Biochemist: The target is NifW, the nitrogenase-stabilizing protein of Azospirillum brasilense: MSFKDDLEDLETAEDFLRFLGVTYEQRVVNVNRLHILQRFQDYLSADTGMEGLDDEGMAARYSAHLERAYQDFVASNAIAEKTFKVHQEEARKMADRFVPLDALLPT

The starting design is a 66-residue minibinder: SPMTSDEWLDMLWYKRMKGEYDKTAAKVEAEGGDAPPVDAAQVAYFKPWLAEGEAKVKKSDERIAQ

This is the structural model for those sequences.
Amino acid sequence: MSFKDDLEDLETAEDFLRFLGVTYEQRVVNVNRLHILQRFQDYLSADTGMEGLDDEGMAARYSAHLERAYQDFVASNAIAEKTFKVHQEEARKMADRFVPLDALLPT
Amino acid sequence: SPMTSDEWLDMLWYKRMKGEYDKTAAKVEAEGGDAPPVDAAQVAYFKPWLAEGEAKVKKSDERIAQ
Repeated sequence: MSFKDDLEDLETAEDFLRFLGVTYEQRVVNVNRLHILQRFQDYLSADTGMEGLDDEGMAARYSAHLERAYQDFVASNAIAEKTFKVHQEEARKMADRFVPLDALLPT
Repeated sequence: SPMTSDEWLDMLWYKRMKGEYDKTAAKVEAEGGDAPPVDAAQVAYFKPWLAEGEAKVKKSDERIAQ
């Protein structure tokens, strides 16, 4: 089974990260999964040096591009966590209109 | 006509992006007003992007079929 055949069996961002040997934090993936995949595609599409590589060479290139794509969103995750916290506060305010506040907040 | 490497890559990524998008969109629909805002933002951001990707894949399918 070729490397390309193996890739066609992968479905989720986590599948690609695990298969290509990229260590990841689930929080980063949860917030950025579509952006990571989009960035990975962009890096793969821009790479003109992959034609003629054997499966081992292709796997190394794919792994490097996915690592780079993931790391691009580690810093972006810090910004997204701030935005997410603001949205969680808004969601808690909406929920509080229907449930007594002091019964639920672990803050 | 044989599928080019670029077309293979575009088709693969459209399919994978669509799969992850559909899961996120289904989660947002099921949770309604309780859906995490980051999930709703991703759905809104990627919806037009996926429409463009679908059109690109359709062109590739037509070319390959020639």

Where do they meet?

Structural biologist: Binder helix 1 lies across a mostly helical surface, including NifW's Glu8, Phe16, Leu37, Phe40 and Leu44. Helix 2 covers the target's Val31, Leu34, His35 and Gln38. All structures and outcomes here are computed, not measured.

Biochemist: What does the replacement F46L do in helix 2?

Structural biologist: It scores far below the starting design. Phe46 rests against the target's Leu34, His35 and Gln38, whereas leucine reaches only Leu34. A flat ring probably spans this patch better than a short, branched chain.

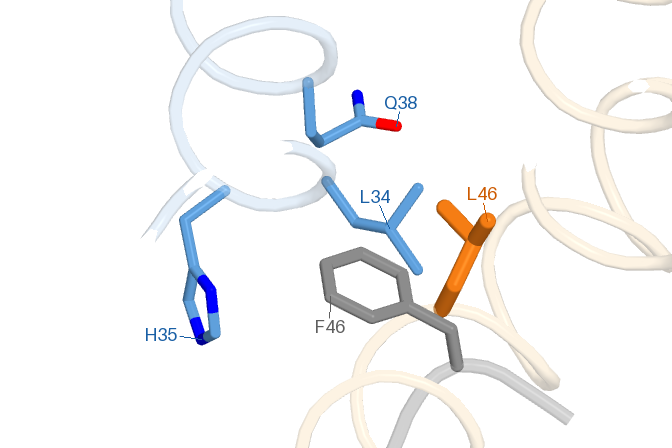
F46L, with the old side chain gray, the new one orange, and target Leu34, His35 and Gln38 blue. Here and below, any dashes link polar atoms that lie close in one sampled model; the text goes by what most predictions agree on, which may be fewer bonds.

Biochemist: And E20S, in helix 1?

Structural biologist: That variant is predicted to bind more weakly. Glu20 forms a salt bridge with NifW's Arg33, hydrogen-bonds to its Ala13 backbone and touches Thr12 and Leu37. Serine merely contacts Arg33, apparently too short for the rest.

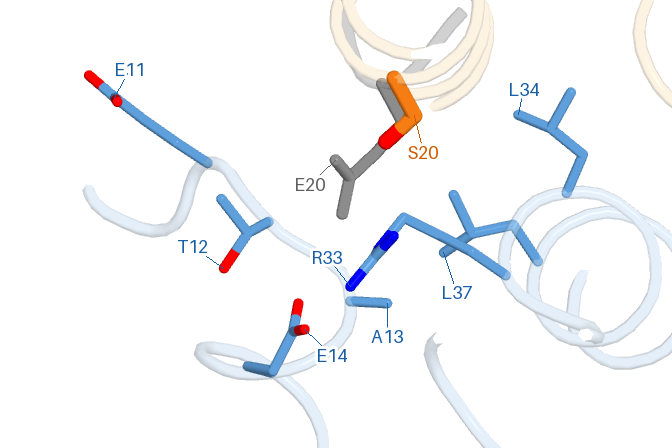
E20S beside target Thr12, Ala13, Arg33 and Leu37.

Biochemist: What about W13M, on the same helix?

Structural biologist: It scores far above the start and becomes the current lead. Methionine keeps tryptophan's contacts with target Leu37, Phe40 and Gln41, giving up Phe16 and Leu44. Meanwhile, binder Asp10 gains a hydrogen bond to Gln41, and binder Tyr21 meets target Leu34. A slimmer, flexible hydrophobic chain may let the helix settle more comfortably.

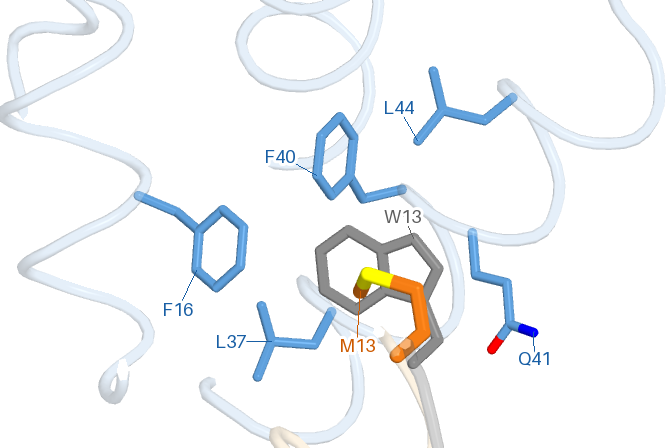
W13M among target Phe16, Leu37, Phe40, Gln41 and Leu44.

Biochemist: How does L9S fare, one turn earlier?

Structural biologist: It is predicted to bind worse than the current lead. Serine still touches target Leu44, but offers it less nonpolar surface, and binder Asp10 loses its hydrogen bond. Either could contribute.

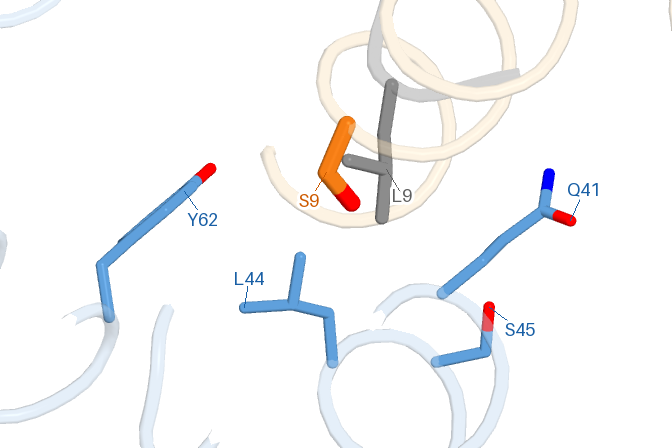
L9S near target Gln41, Leu44 and Ser45.

Biochemist: And Y45N, in helix 2?

Structural biologist: This scores below the lead. Tyr45 lies against NifW's His35, which asparagine only grazes, suggesting that ring-against-ring packing is useful here.

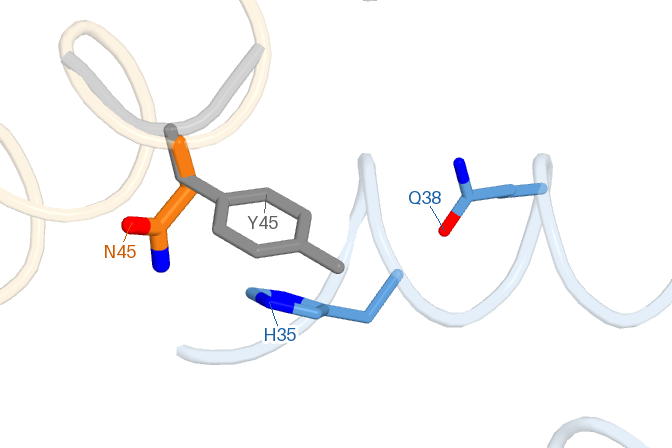
Y45N beside target His35 and Gln38.

Biochemist: What happens with L9Q?

Structural biologist: It scores level with the lead, so Leu9 stays. Glutamine maintains the contact with target Leu44 and hydrogen-bonds to Tyr62. Binder Asp10 loses its bond here too, so serine's shortness is the likelier explanation for its penalty.

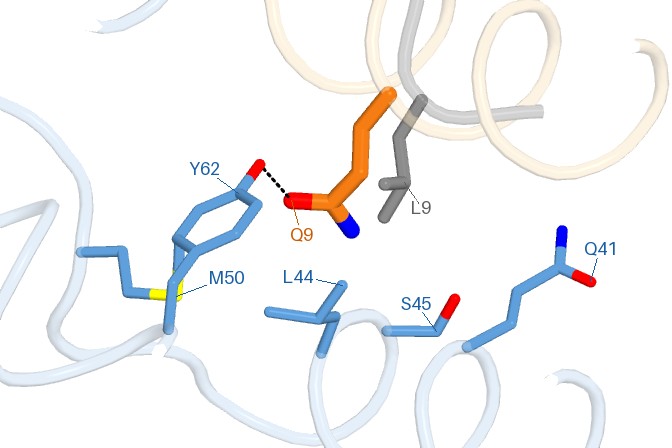
L9Q with target Leu44 and Tyr62.

Biochemist: What about Q42E, in helix 2?

Structural biologist: Predicted binding is about the same, and Gln42 stays. Glutamate still touches target Leu34 but cannot donate glutamine's hydrogen bond to the Val31 backbone. That bond seems to matter little.

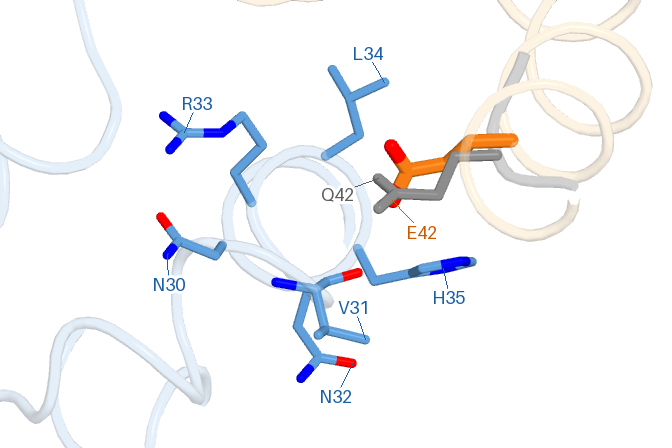
Q42E near target Val31 and Leu34.

Biochemist: And R16W, in helix 1?

Structural biologist: The variant is predicted to bind more weakly. Arg16 hydrogen-bonds to the target backbone at Glu8 and Leu10, and touches Glu11 and Phe16. Tryptophan instead meets Leu7, Phe16 and Phe40, while binder Asp10, Met17 and Glu20 each lose a contact. Its bulk may disturb these neighbours.

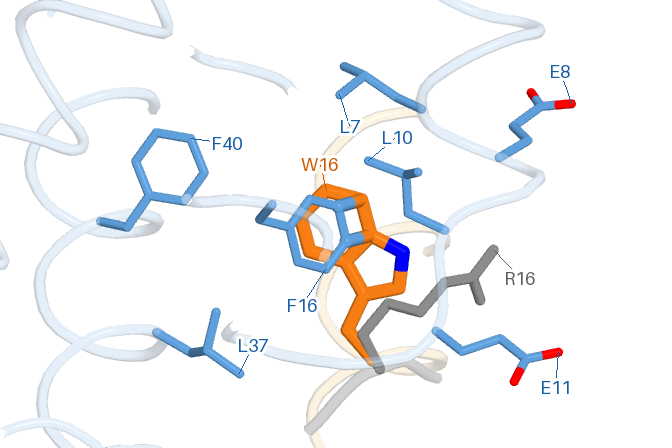
R16W among target Leu7, Glu8, Leu10, Phe16 and Phe40.

Biochemist: How does F46W compare?

Structural biologist: It scores slightly below the lead. Tryptophan covers target Leu34, His35 and Gln38 just as phenylalanine does, so these contacts don't explain the small drop.

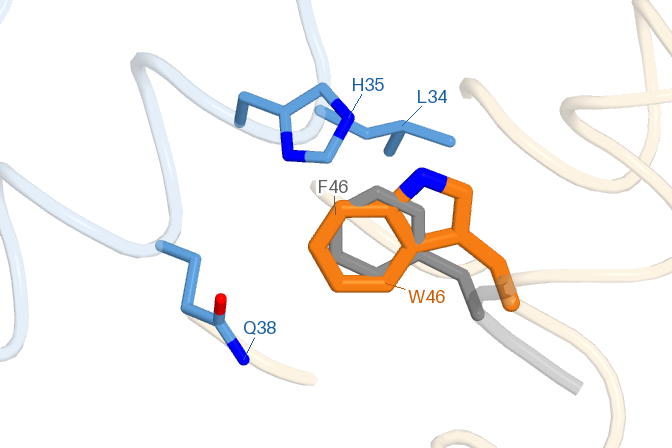
F46W against target Leu34, His35 and Gln38.

Biochemist: What does D6Q do, early in helix 1?

Structural biologist: It is predicted to bind slightly more tightly and is carried forward. Asp6 has no stable partner, whereas glutamine hydrogen-bonds to NifW's Ser45, probably helped by its extra length.

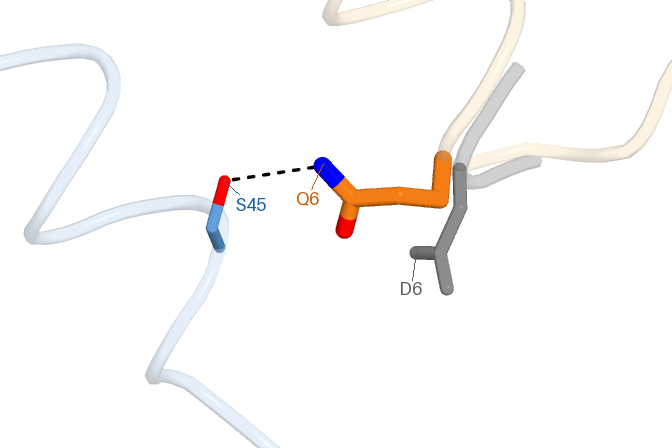
D6Q beside target Ser45.

Biochemist: And Q42L?

Structural biologist: It scores about even with the new lead and isn't kept. Leucine trades the hydrogen bond to target Val31 for nonpolar contact with Leu34, apparently an equal exchange.

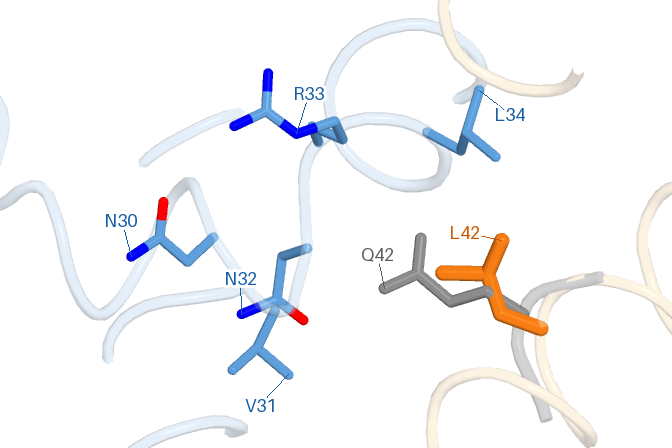
Q42L alongside target Val31 and Leu34.

Biochemist: What does F46L do in the current lead?

Structural biologist: It is again predicted to bind far worse. Contact with target His35 and Gln38 disappears as before, and new contacts from binder Gln42 don't compensate. This strengthens the case for an aromatic ring.

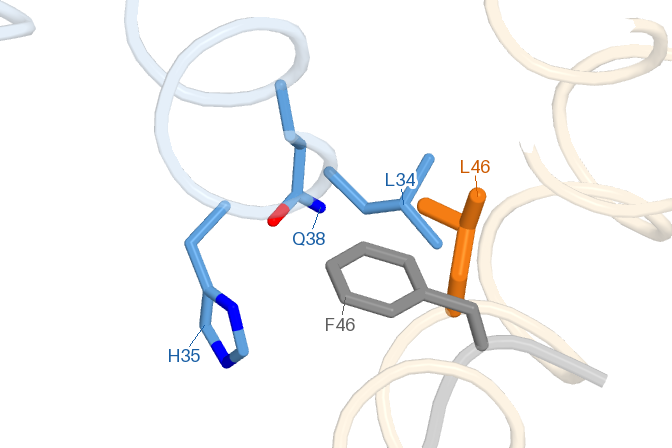
F46L facing target Leu34, His35 and Gln38.

Biochemist: How about S5D, near the start of helix 1?

Structural biologist: The prediction hardly moves, so Ser5 stays. Serine only brushes target Lys4, while aspartate forms a salt bridge with it. The cost of drawing both charges away from water may offset their attraction.

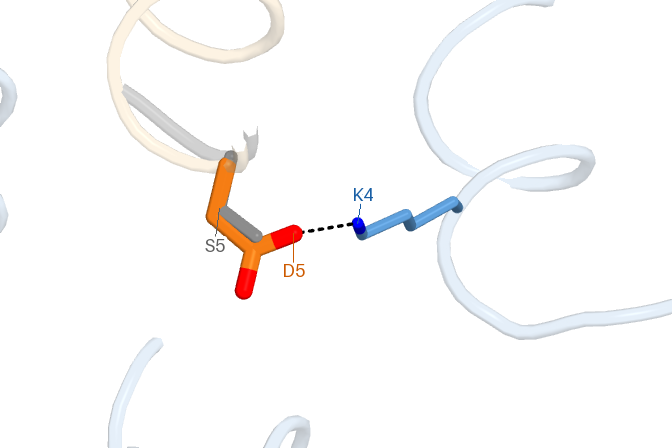
S5D next to target Lys4.

Biochemist: And E20Q?

Structural biologist: It roughly ties with the lead, which keeps Glu20. Glutamine loses the salt bridge to target Arg33 but also avoids the like charge of Glu14. It retains the Thr12 contact and Ala13 backbone bond, and adds a backbone bond to Glu11. Taken with serine, this suggests reach and hydrogen bonding matter more than charge.

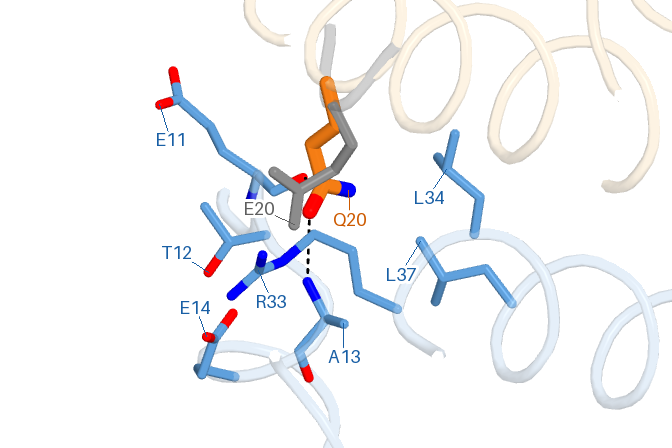
E20Q among target Glu11, Thr12, Ala13, Glu14 and Arg33.

Biochemist: What comes of R16A?

Structural biologist: It scores slightly above the lead and replaces it. Alanine gives up arginine's backbone bonds but still touches target Phe16. Binder Lys15 now bonds to the target's Glu8 backbone, and binder Leu12 reaches Phe16. Unlike tryptophan, a small residue may give its neighbours room to engage.

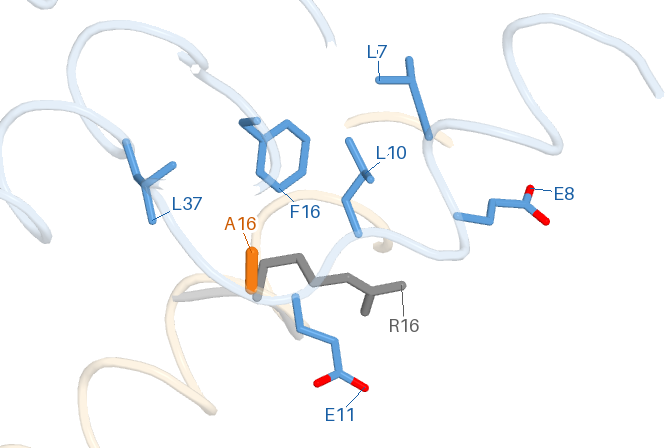
R16A near target Glu8, Leu10, Glu11 and Phe16.

Biochemist: And Q42M?

Structural biologist: Predicted binding is essentially unchanged, and Gln42 remains. Methionine swaps the backbone hydrogen bond for contacts with target Val31, Asn32, Leu34 and Phe98. Touching more of the target brings no evident benefit here.

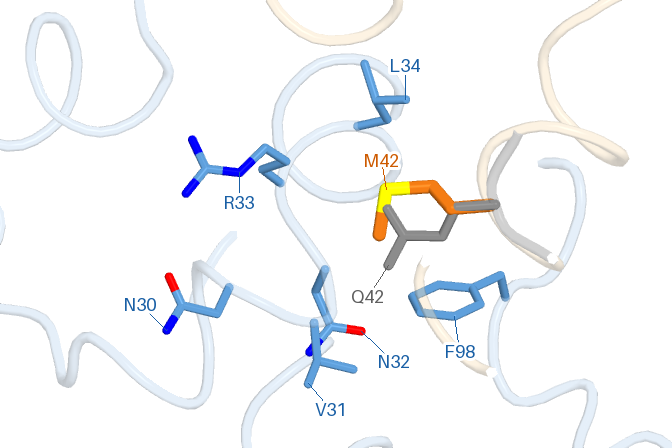
Q42M, with the old binder laid onto the new pose, near target Val31, Asn32, Leu34 and Phe98.

Biochemist: What about W49V, further along helix 2?

Structural biologist: This variant is predicted to bind better and becomes the current lead. Trp49 leans on target Gln38, which valine scarcely reaches. Nothing is gained elsewhere, so the contacts leave the improvement unexplained.

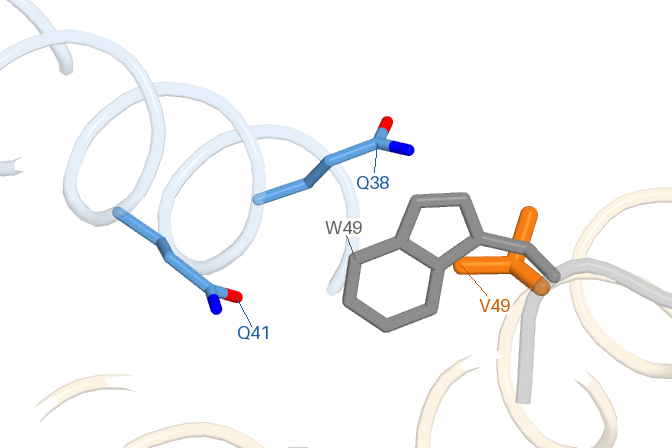
W49V near target Gln38 and Gln41.

Biochemist: And W8H, in helix 1?

Structural biologist: It scores on a par with the lead, so Trp8 stays. Histidine preserves the packing against target Lys4, Leu7 and Glu8 and the hydrogen bond to Glu8, losing Tyr62 but bonding to the Lys4 backbone. Either hydrogen-bonding ring seems adequate.

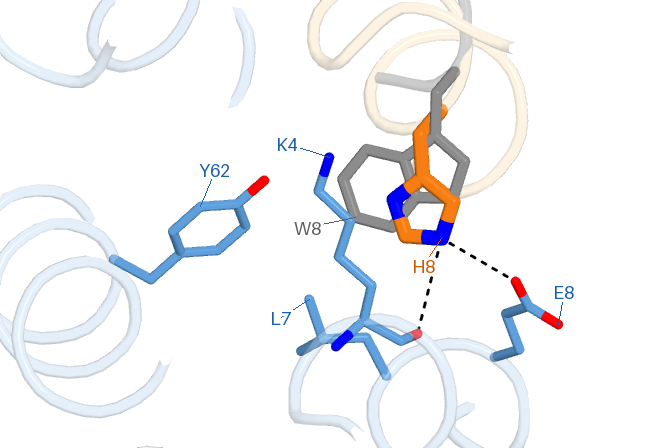
W8H among target Lys4, Leu7, Glu8 and Tyr62.

Biochemist: Which design is best overall?

Structural biologist: The one carrying D6Q, W13M, R16A and W49V, which scores far above the start and has a confidently predicted interface: SPMTSQEWLDMLMYKAMKGEYDKTAAKVEAEGGDAPPVDAAQVAYFKPVLAEGEAKVKKSDERIAQ

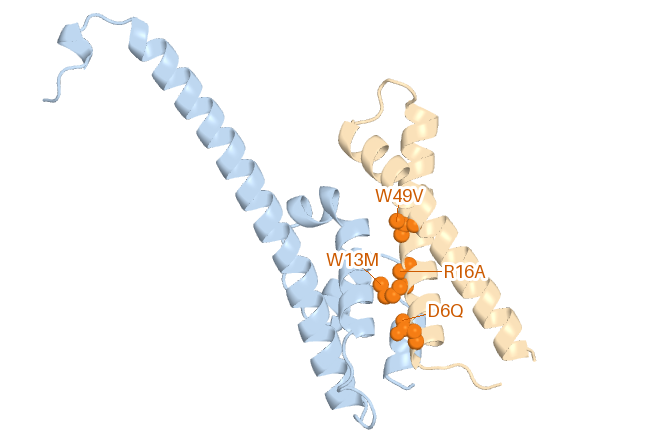
The final complex, with NifW pale blue, the binder pale orange and side chains that differ from the start as orange spheres.

Biochemist: So what does NifW want from a binder?

Structural biologist: The predictions most strongly favor methionine over tryptophan at binder position 13, against target Leu37 and Phe40, and phenylalanine at 46, across Leu34, His35 and Gln38. They also favor Tyr45 against target His35, a long polar side chain at 20 that reaches the target's Ala13 backbone, and leucine or glutamine at 9 to cover its Leu44. Valine is preferred to tryptophan at 49, and the binder's Gln6 and Ala16 each help slightly. Positions 5, 8 and 42 tolerate the replacements tried.

They disfavor shortening binder residues 9 or 20 to serine, removing the rings at 45 or 46, and placing tryptophan at 13, 16 or 49. Extra contacts alone don't ensure tighter predicted binding.